Engineer: The target is a type II secretion system protein GspG C-terminal domain-containing protein from Planctomycetia.

Target sequence: MLLLLAVSPGCNKYDYVLAQTNNLRAISLACQLYHSSYGTYPEELIEPELAPFLGGDFTLLVDEWGNSVNYQVTEKGFVLSSPGPDGESGTDDDIHMTHPEPDQ

Starting binder, a 77-residue minibinder: MSKKKKIELKPAIGKIITKALKTSLSAEQFVEDAVALLKEELDVDDEDIKEIIEALEENPDSVEEAMEHVLKIVKKL

This is the structural model for those sequences.
């Protein structure tokens, strides 16, 4: 049972927020590569044409707490969000990622 | 020079970066894992792959910066 649990106390036992942030980074990369190849963003994360860019890893579509990752196409890109530990979208524990970032 | 093969390279890179993201606990670990996977799974004599590896290694402290530089290279494939 030597699962690769993070045994180092240098960060939390397992940093679920970092892990989920990395999962969203992976999905964001896949969507951007999809756009680079097809000229559009995917309409939904379950599109077969997106899967190769995800490495066929469909576990990315469920967050670290067992909830579905939310995805919406926008005029300029997309928004990804993860409901987080309480399973409720739009709460303080949401993790979200917007591409392109809305600065300026 | 580049045609369908360059396009198919994009998903291969996406897969590798995704795998490194899922196993890493730090930006340094991400860069090390991504570079190792690129060298193992892709043709390191390819100039585009060399450039991607350099972009990763130049940004060991920030996943965001490393990924941004990699994306700039990969989008041009």
């Amino acid at each position: 049972m030597l699962l690769l649990l993070a045994v180092s106390p240098g960060c939390n036992k397992y940093d679920y927020v970092l892990a989920q942030t990395n999962n969203l980074r992976a999905i964001s990369l896949a969507c951007q590569l999809y756009h680079s190849s097809y000229g559009t963003y995917p309409e939904e994360l379950i599109e077969p044409e997106l899967a190769p860019f995800l490495g066929g890893d469909f576990t990315l579509l469920v967050d670290e707490w067992g909830n579905s990752v939310n995805y919406q196409v926008t005029e300029k890109g997309f928004v990804l969000s993860s409901p987080g530990p309480d399973g409720e979208s739009g709460t303080d524990d949401d993790i979200h990622m917007t591409h392109p970032e809305p600065d300026q | 020079m580049s045609k369908k093969k360059k396009i198919e390279l994009k998903p291969a890179i996406g897969k590798i970066i995704t795998k490194a993201l899922k196993t890493s606990l730090s930006a340094e670990q991400f860069v090390e894992d991504a570079v190792a996977l690129l060298k193992e799974e892709l043709d390191v004599d390819d100039e585009d792959i060399k450039e991607i590896i350099e972009a990763l290694e130049e940004n060991p402290d920030s996943v965001e910066e490393a990924m941004e530089h990699v994306l700039k290279i990969v989008k041009k494939l």

How does it sit?

Analyst: Its first and fourth helices cover the target helix carrying Asn22, Arg25, Ala26, Leu29, Leu33 and Ser36. The first also reaches the target's Pro52 to Leu60 stretch. All structures and binding effects here are computed, not measured.

Engineer: The first trial changes binder Lys10 to Ser. The lysine hydrogen-bonds to target Ser36. Is this a stronger binder?

Analyst: No, it is predicted to bind about as well. Serine only grazes the target, but binder Lys6 takes up bonding to Ser36, perhaps compensating.

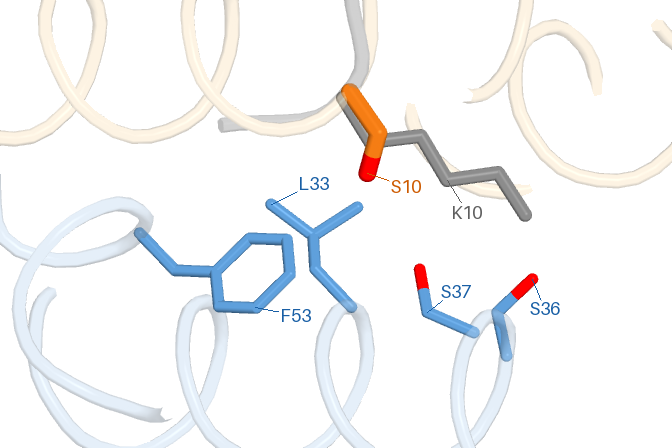
Lys10 to Ser near target Leu33, Ser36, Ser37 and Phe53, with the old side chain gray, the new orange and target residues blue. The close-ups each come from a single predicted structure, whose polar contacts are dashed; the discussion ignores those that don't recur across predictions.

Engineer: Next, Leu21 to Met and Lys75 to Phe. The leucine lies against target Asn22, Arg25 and Ala26, with a backbone hydrogen bond to Asn22; the lysine touches target Ser36. Should binding be worse?

Analyst: Yes, it is predicted to be worse. Phenylalanine adds target Gln32, while methionine keeps the packing but loses the backbone bond. Either edit could be responsible.

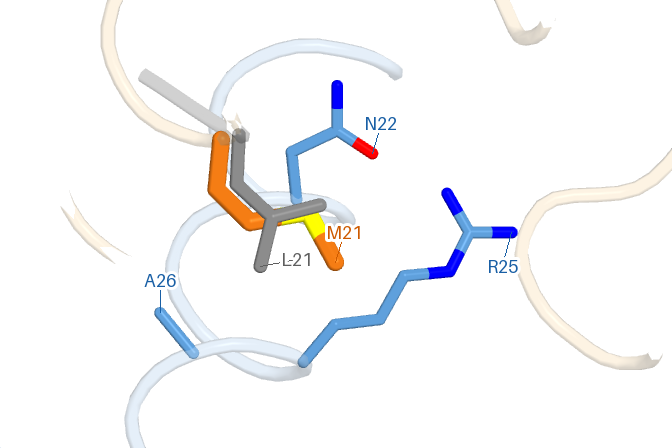
Leu21 to Met beside target Asn22, Arg25 and Ala26.

Engineer: Do Lys10 to Tyr and Leu21 to Ile, at those sites by target Ser36 and Asn22, strengthen predicted binding?

Analyst: No, it appears weaker. Tyrosine rests on target Leu33 and Ser36 without hydrogen bonding, and isoleucine loses target Arg25 and the backbone bond. Either loss may matter.

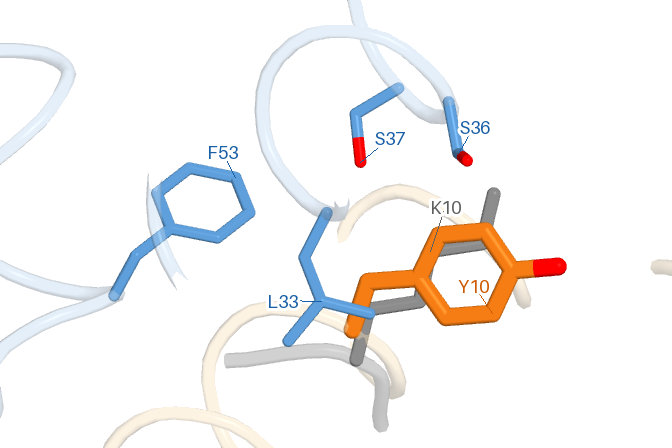
Lys10 to Tyr near target Leu33, Ser36, Ser37 and Phe53.

Engineer: Tighter or looser after Leu21 to Trp alone, against target Asn22, Arg25 and Ala26?

Analyst: Looser, in the model. Tryptophan keeps those contacts and adds target Leu29, but binder Met67 leaves Arg25 and binder Lys22 loses its bond to target Thr59. The ring probably crowds the site.

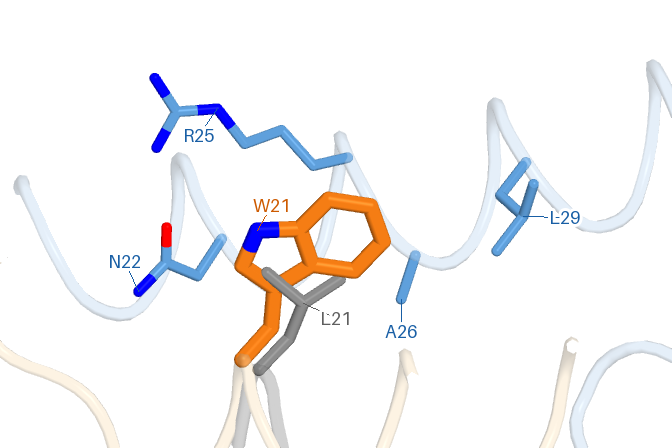
Leu21 to Trp among target Asn22, Arg25, Ala26 and Leu29.

Engineer: Glu64 packs and forms a salt bridge with target Arg25, and Val74 touches target Leu33. After Glu64 to Asp and Val74 to Ala, does the binder attach better?

Analyst: Yes, it is expected to, and this becomes the parent sequence. Aspartate keeps the bridge, alanine barely reaches Leu33, and binder Met67 gains target Leu29. Shorter side chains may let the helix settle, though neither edit is isolated.

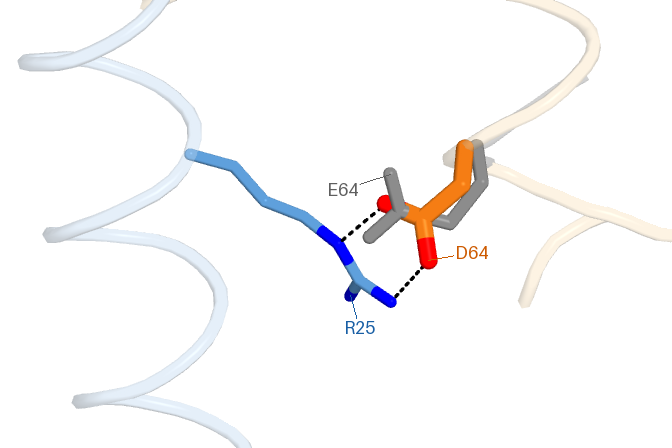
Glu64 to Asp beside target Arg25.

Engineer: Leu71 covers target Leu29, Gln32 and Leu33; Lys75 now bonds to Gln32 and touches target Ser36. Do Leu71 to Val and Lys75 to Asn make a stronger binder?

Analyst: No, a weaker one is predicted. Valine keeps only Gln32, and asparagine just brushes the surface. Both may be too short.

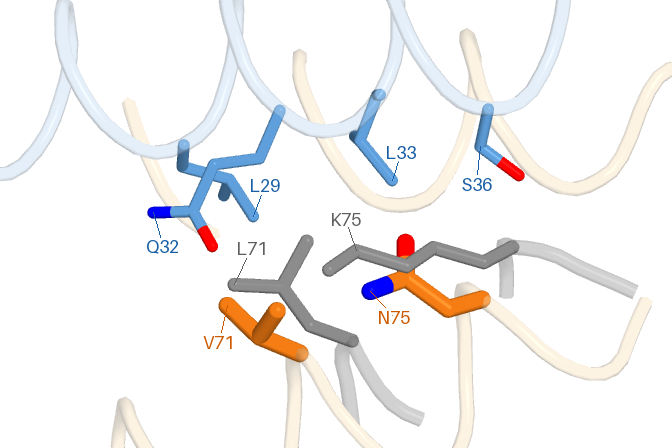
Leu71 to Val and Lys75 to Asn near target Leu29, Gln32, Leu33 and Ser36.

Engineer: Lys15 rests on target Gly55, and loop residue Leu25 grazes target Leu18. Should Lys15 to Tyr with Leu25 to Phe bind worse?

Analyst: Yes, the model expects so. Tyrosine gains a backbone bond with target Phe53, and phenylalanine contacts target Tyr14 and Leu18, though binder Lys10 loses its bond to target Ser36's backbone. The contacts don't clearly explain the decline.

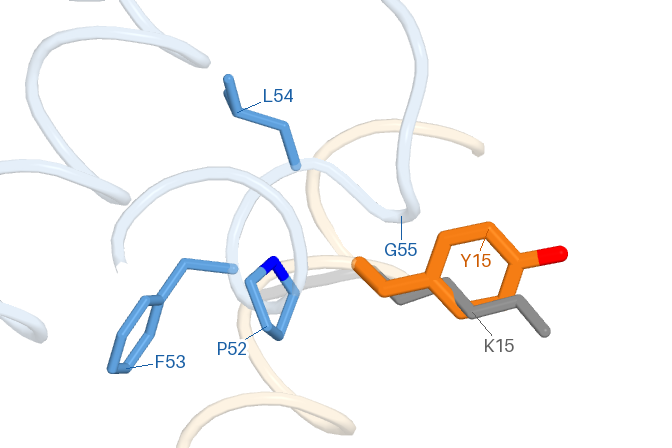
Lys15 to Tyr near target Pro52, Phe53, Leu54 and Gly55.

Engineer: Now Leu21 to Val, by target Asn22, with Met67 to Leu, where methionine spans target Arg25 and Leu29. Is stronger binding predicted?

Analyst: No, it appears comparable, so the parent sequence stays. Valine retains the backbone bond and packs against Arg25 and target Ala26; leucine keeps Arg25. Modest hydrophobic replacements seem tolerable together.

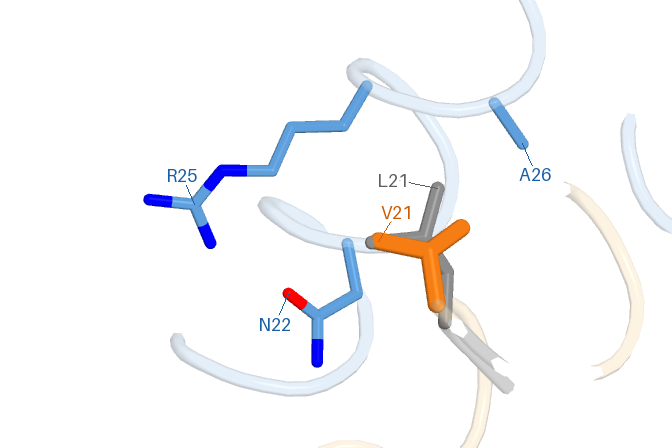
Leu21 to Val beside target Asn22, Arg25 and Ala26.

Engineer: Thr18 sits against target Ala26. Tighter or looser after Thr18 to Trp?

Analyst: Much looser, by prediction. Tryptophan extends to target Asp57 and Leu60, while binder Lys22 loses target Thr59 and Leu60. Its bulk likely displaces that lysine.

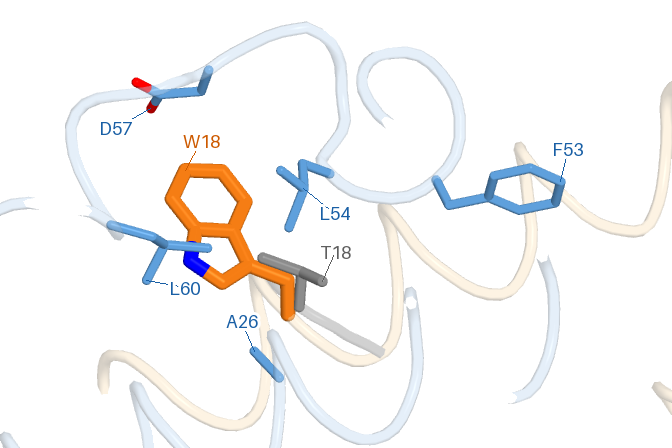
Thr18 to Trp near target Ala26, Asp57 and Leu60.

Engineer: Does Thr18 to Ile, at that same Ala26 contact, attach better?

Analyst: No, about as before in the model. Isoleucine adds target Leu54 and Leu60 without apparent benefit. A compact, branched side chain seems to suffice.

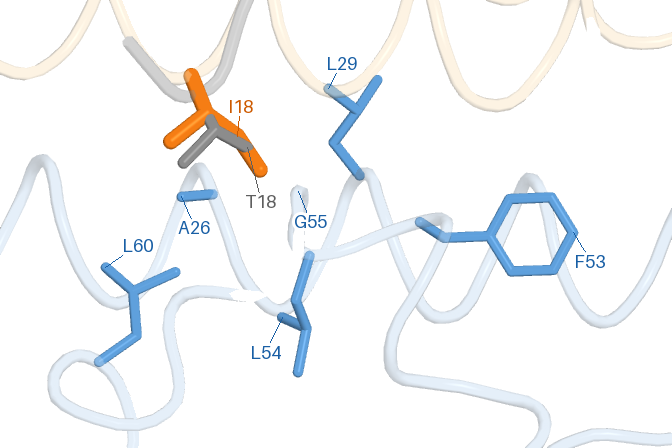
Thr18 to Ile near target Ala26, Leu54 and Leu60.

Engineer: Pro11 lies against target Pro52 and Phe53. Is Pro11 to Glu a stronger binder?

Analyst: Yes, predicted stronger, and it becomes the parent sequence. Glutamate keeps both contacts, binder Ile7 gains target Ser37 and Tyr38, and binder Lys15 forms a backbone bond with Phe53. Removing proline may relax the helix; no new salt bridge appears.

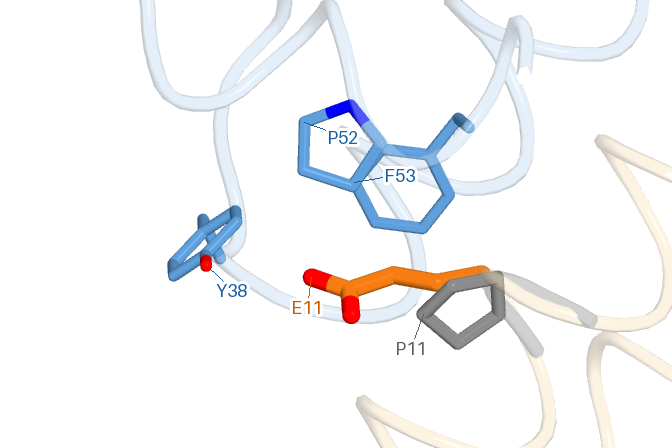
Pro11 to Glu near target Tyr38, Pro52 and Phe53.

Engineer: Leu21 and Met67 both touch target Arg25. Should Leu21 to Asp with Met67 to Asp bind worse?

Analyst: Yes, far worse by prediction, and the model finds no reliable placement. Despite the nearby arginine, burying charges beside target Ala26 and Leu29 is probably costly.

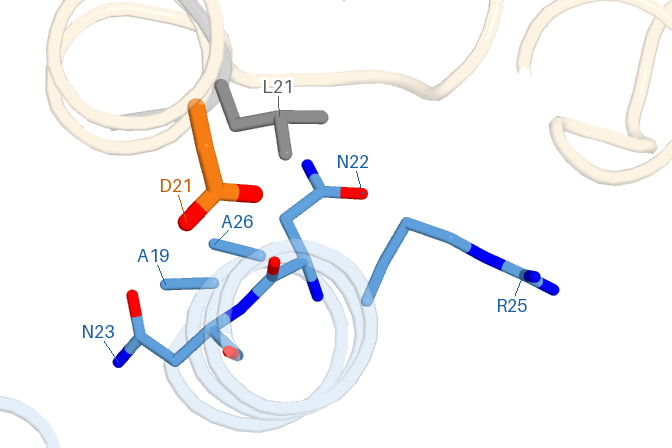
Leu21 to Asp near target Asn22, Arg25 and Ala26.

Engineer: Ser24's backbone bonds to target Asn22, and Leu77 has no lasting target contact. Do Ser24 to Ala and Leu77 to Ile strengthen predicted binding?

Analyst: Yes, it appears stronger, and both edits enter the parent sequence. Alanine keeps the bond, isoleucine stays clear of the target, and binder Lys75 regains packing against target Ser36. These small changes leave the cause unclear.

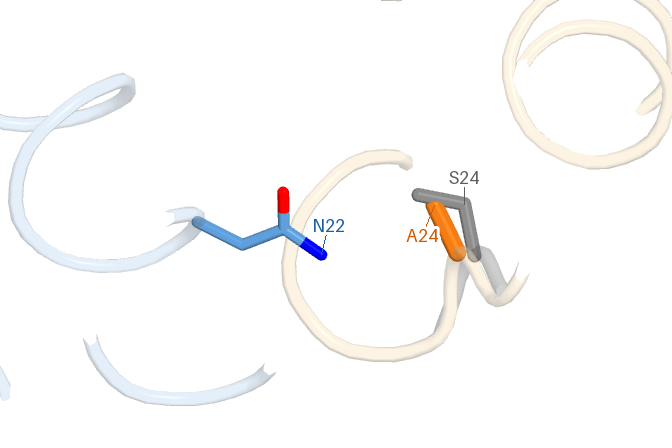
Ser24 to Ala beside target Asn22.

Engineer: Asp48, in the third helix, is away from the interface. Tighter or looser after Asp48 to Pro?

Analyst: Neither, in the model, so it isn't kept. Proline makes no steady target contact either, which likely explains that.

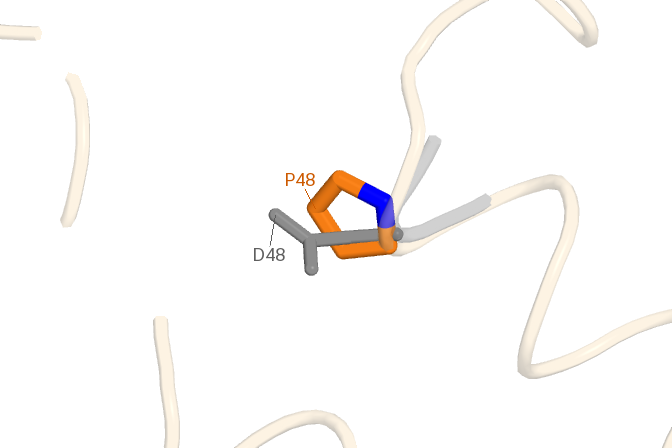
Asp48 to Pro, with no target residue close enough to draw.

Engineer: Lys10 bonds to target Ser36, including its backbone, and Leu21 still holds target Asn22, Arg25 and Ala26. Does the binder attach better after Lys10 to Leu and Leu21 to Ala?

Analyst: No, it is expected to attach far less well. Leucine touches target Ser36 and Ser37 without bonding, alanine hardly reaches the target, and binder Lys75 leaves Ser36. An underfilled site at binder position 21 plausibly contributes.

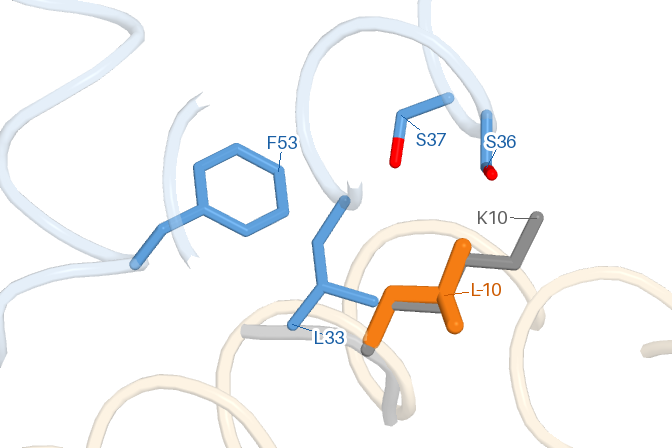
Lys10 to Leu near target Leu33, Ser36, Ser37 and Phe53.

Engineer: Do Glu11 to Asp, by target Pro52 and Phe53, and Leu21 to Phe, by target Asn22, make a stronger binder?

Analyst: No, predicted weaker. Both keep their packing, but the backbone bond to Asn22 goes and binder Met67 leaves target Arg25. That suggests crowding, as with tryptophan, though aspartate may contribute.

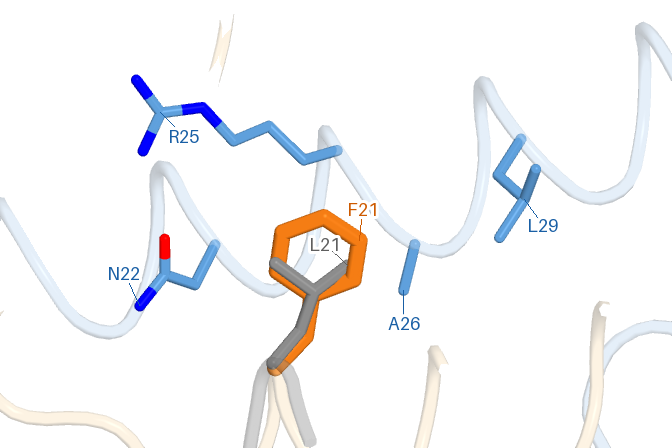
Leu21 to Phe among target Asn22, Arg25, Ala26 and Leu29.

Engineer: Gly14 lightly touches target Leu29, Leu33 and Phe53; Val63 contacts target Arg25. Should Gly14 to Glu with Val63 to Lys bind worse?

Analyst: Yes, the prediction is far worse, with no dependable bound arrangement. Glutamate may be forced into a tight hydrophobic patch, and lysine may repel Arg25.

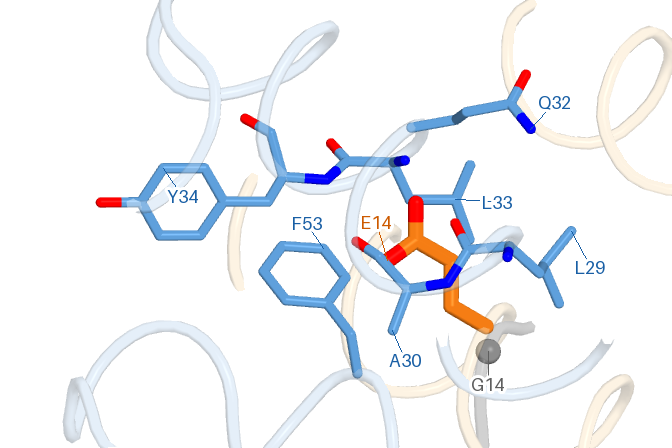
Gly14 to Glu, laid onto the earlier design's pose, near target Leu29, Leu33 and Phe53.

Engineer: Does Glu11 to Pro, restoring proline against target Pro52 and Phe53, strengthen predicted binding?

Analyst: No, it appears weaker. The local packing remains, but binder Ile7's contacts and binder Lys15's backbone bond vanish. This supports the idea that proline hinders the helix's fit.

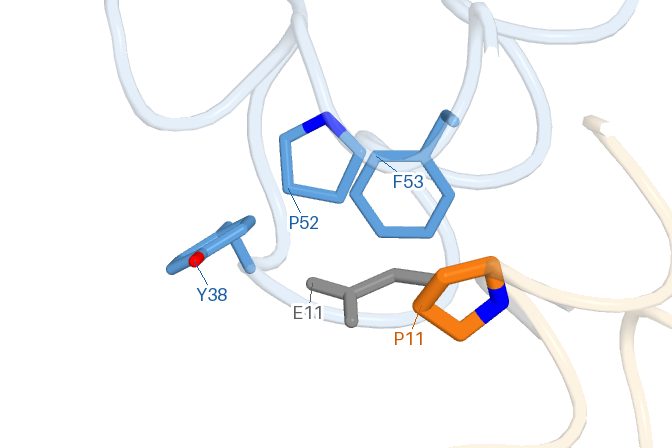
Glu11 to Pro near target Tyr38, Pro52 and Phe53.

Engineer: Lys10 bonds to target Ser36; Lys15 meets target Phe53 and Gly55. Tighter or looser after Lys10 to Arg and Lys15 to Glu?

Analyst: Neither, by prediction, so the parent sequence stays. Arginine bonds to target Ser37 instead, and glutamate keeps the old contacts, perhaps because they rely on backbone more than charge.

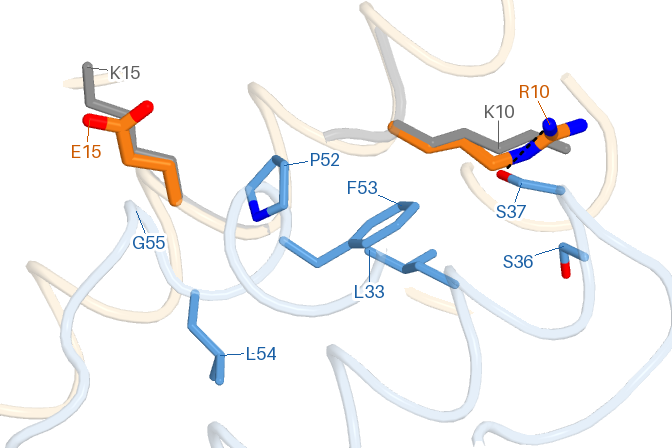
Lys10 to Arg and Lys15 to Glu near target Ser36, Ser37, Phe53 and Gly55.

Engineer: Which design is best overall?

Analyst: The one carrying Pro11 to Glu, Ser24 to Ala, Glu64 to Asp, Val74 to Ala and Leu77 to Ile. It is predicted to bind far better than the start, with a confidently modelled interface.

Final sequence: MSKKKKIELKEAIGKIITKALKTALSAEQFVEDAVALLKEELDVDDEDIKEIIEALEENPDSVDEAMEHVLKIAKKI

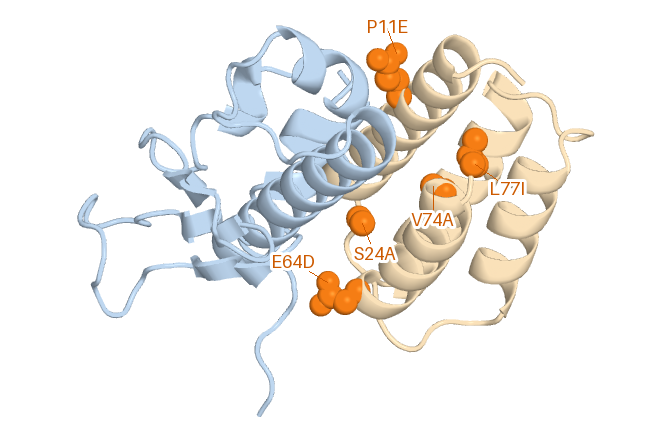
The whole final complex, target pale blue and binder pale orange, with side chains differing from the start as orange spheres.

Engineer: What does this target want from a binder?

Analyst: The predictions favor medium-sized hydrophobic side chains, binder Ile17, Leu21, Val63, Met67 and Leu71, along the target helix from Asn22 to Leu33. They favor a compact residue at binder position 18, glutamate over proline at 11, and an acid at 64 facing target Arg25. Binder Lys22 pairs with target Asp57, and binder Lys10 and Lys75 bond around target Ser36, although position 10 tolerates serine.

They disfavor tryptophan at binder positions 18 and 21. From paired edits, so less certainly, they also argue against charges at 14, 21, 63 and 67, alanine or phenylalanine at 21, and shortening 71 and 75. Extra contacts alone do not reliably improve predicted binding.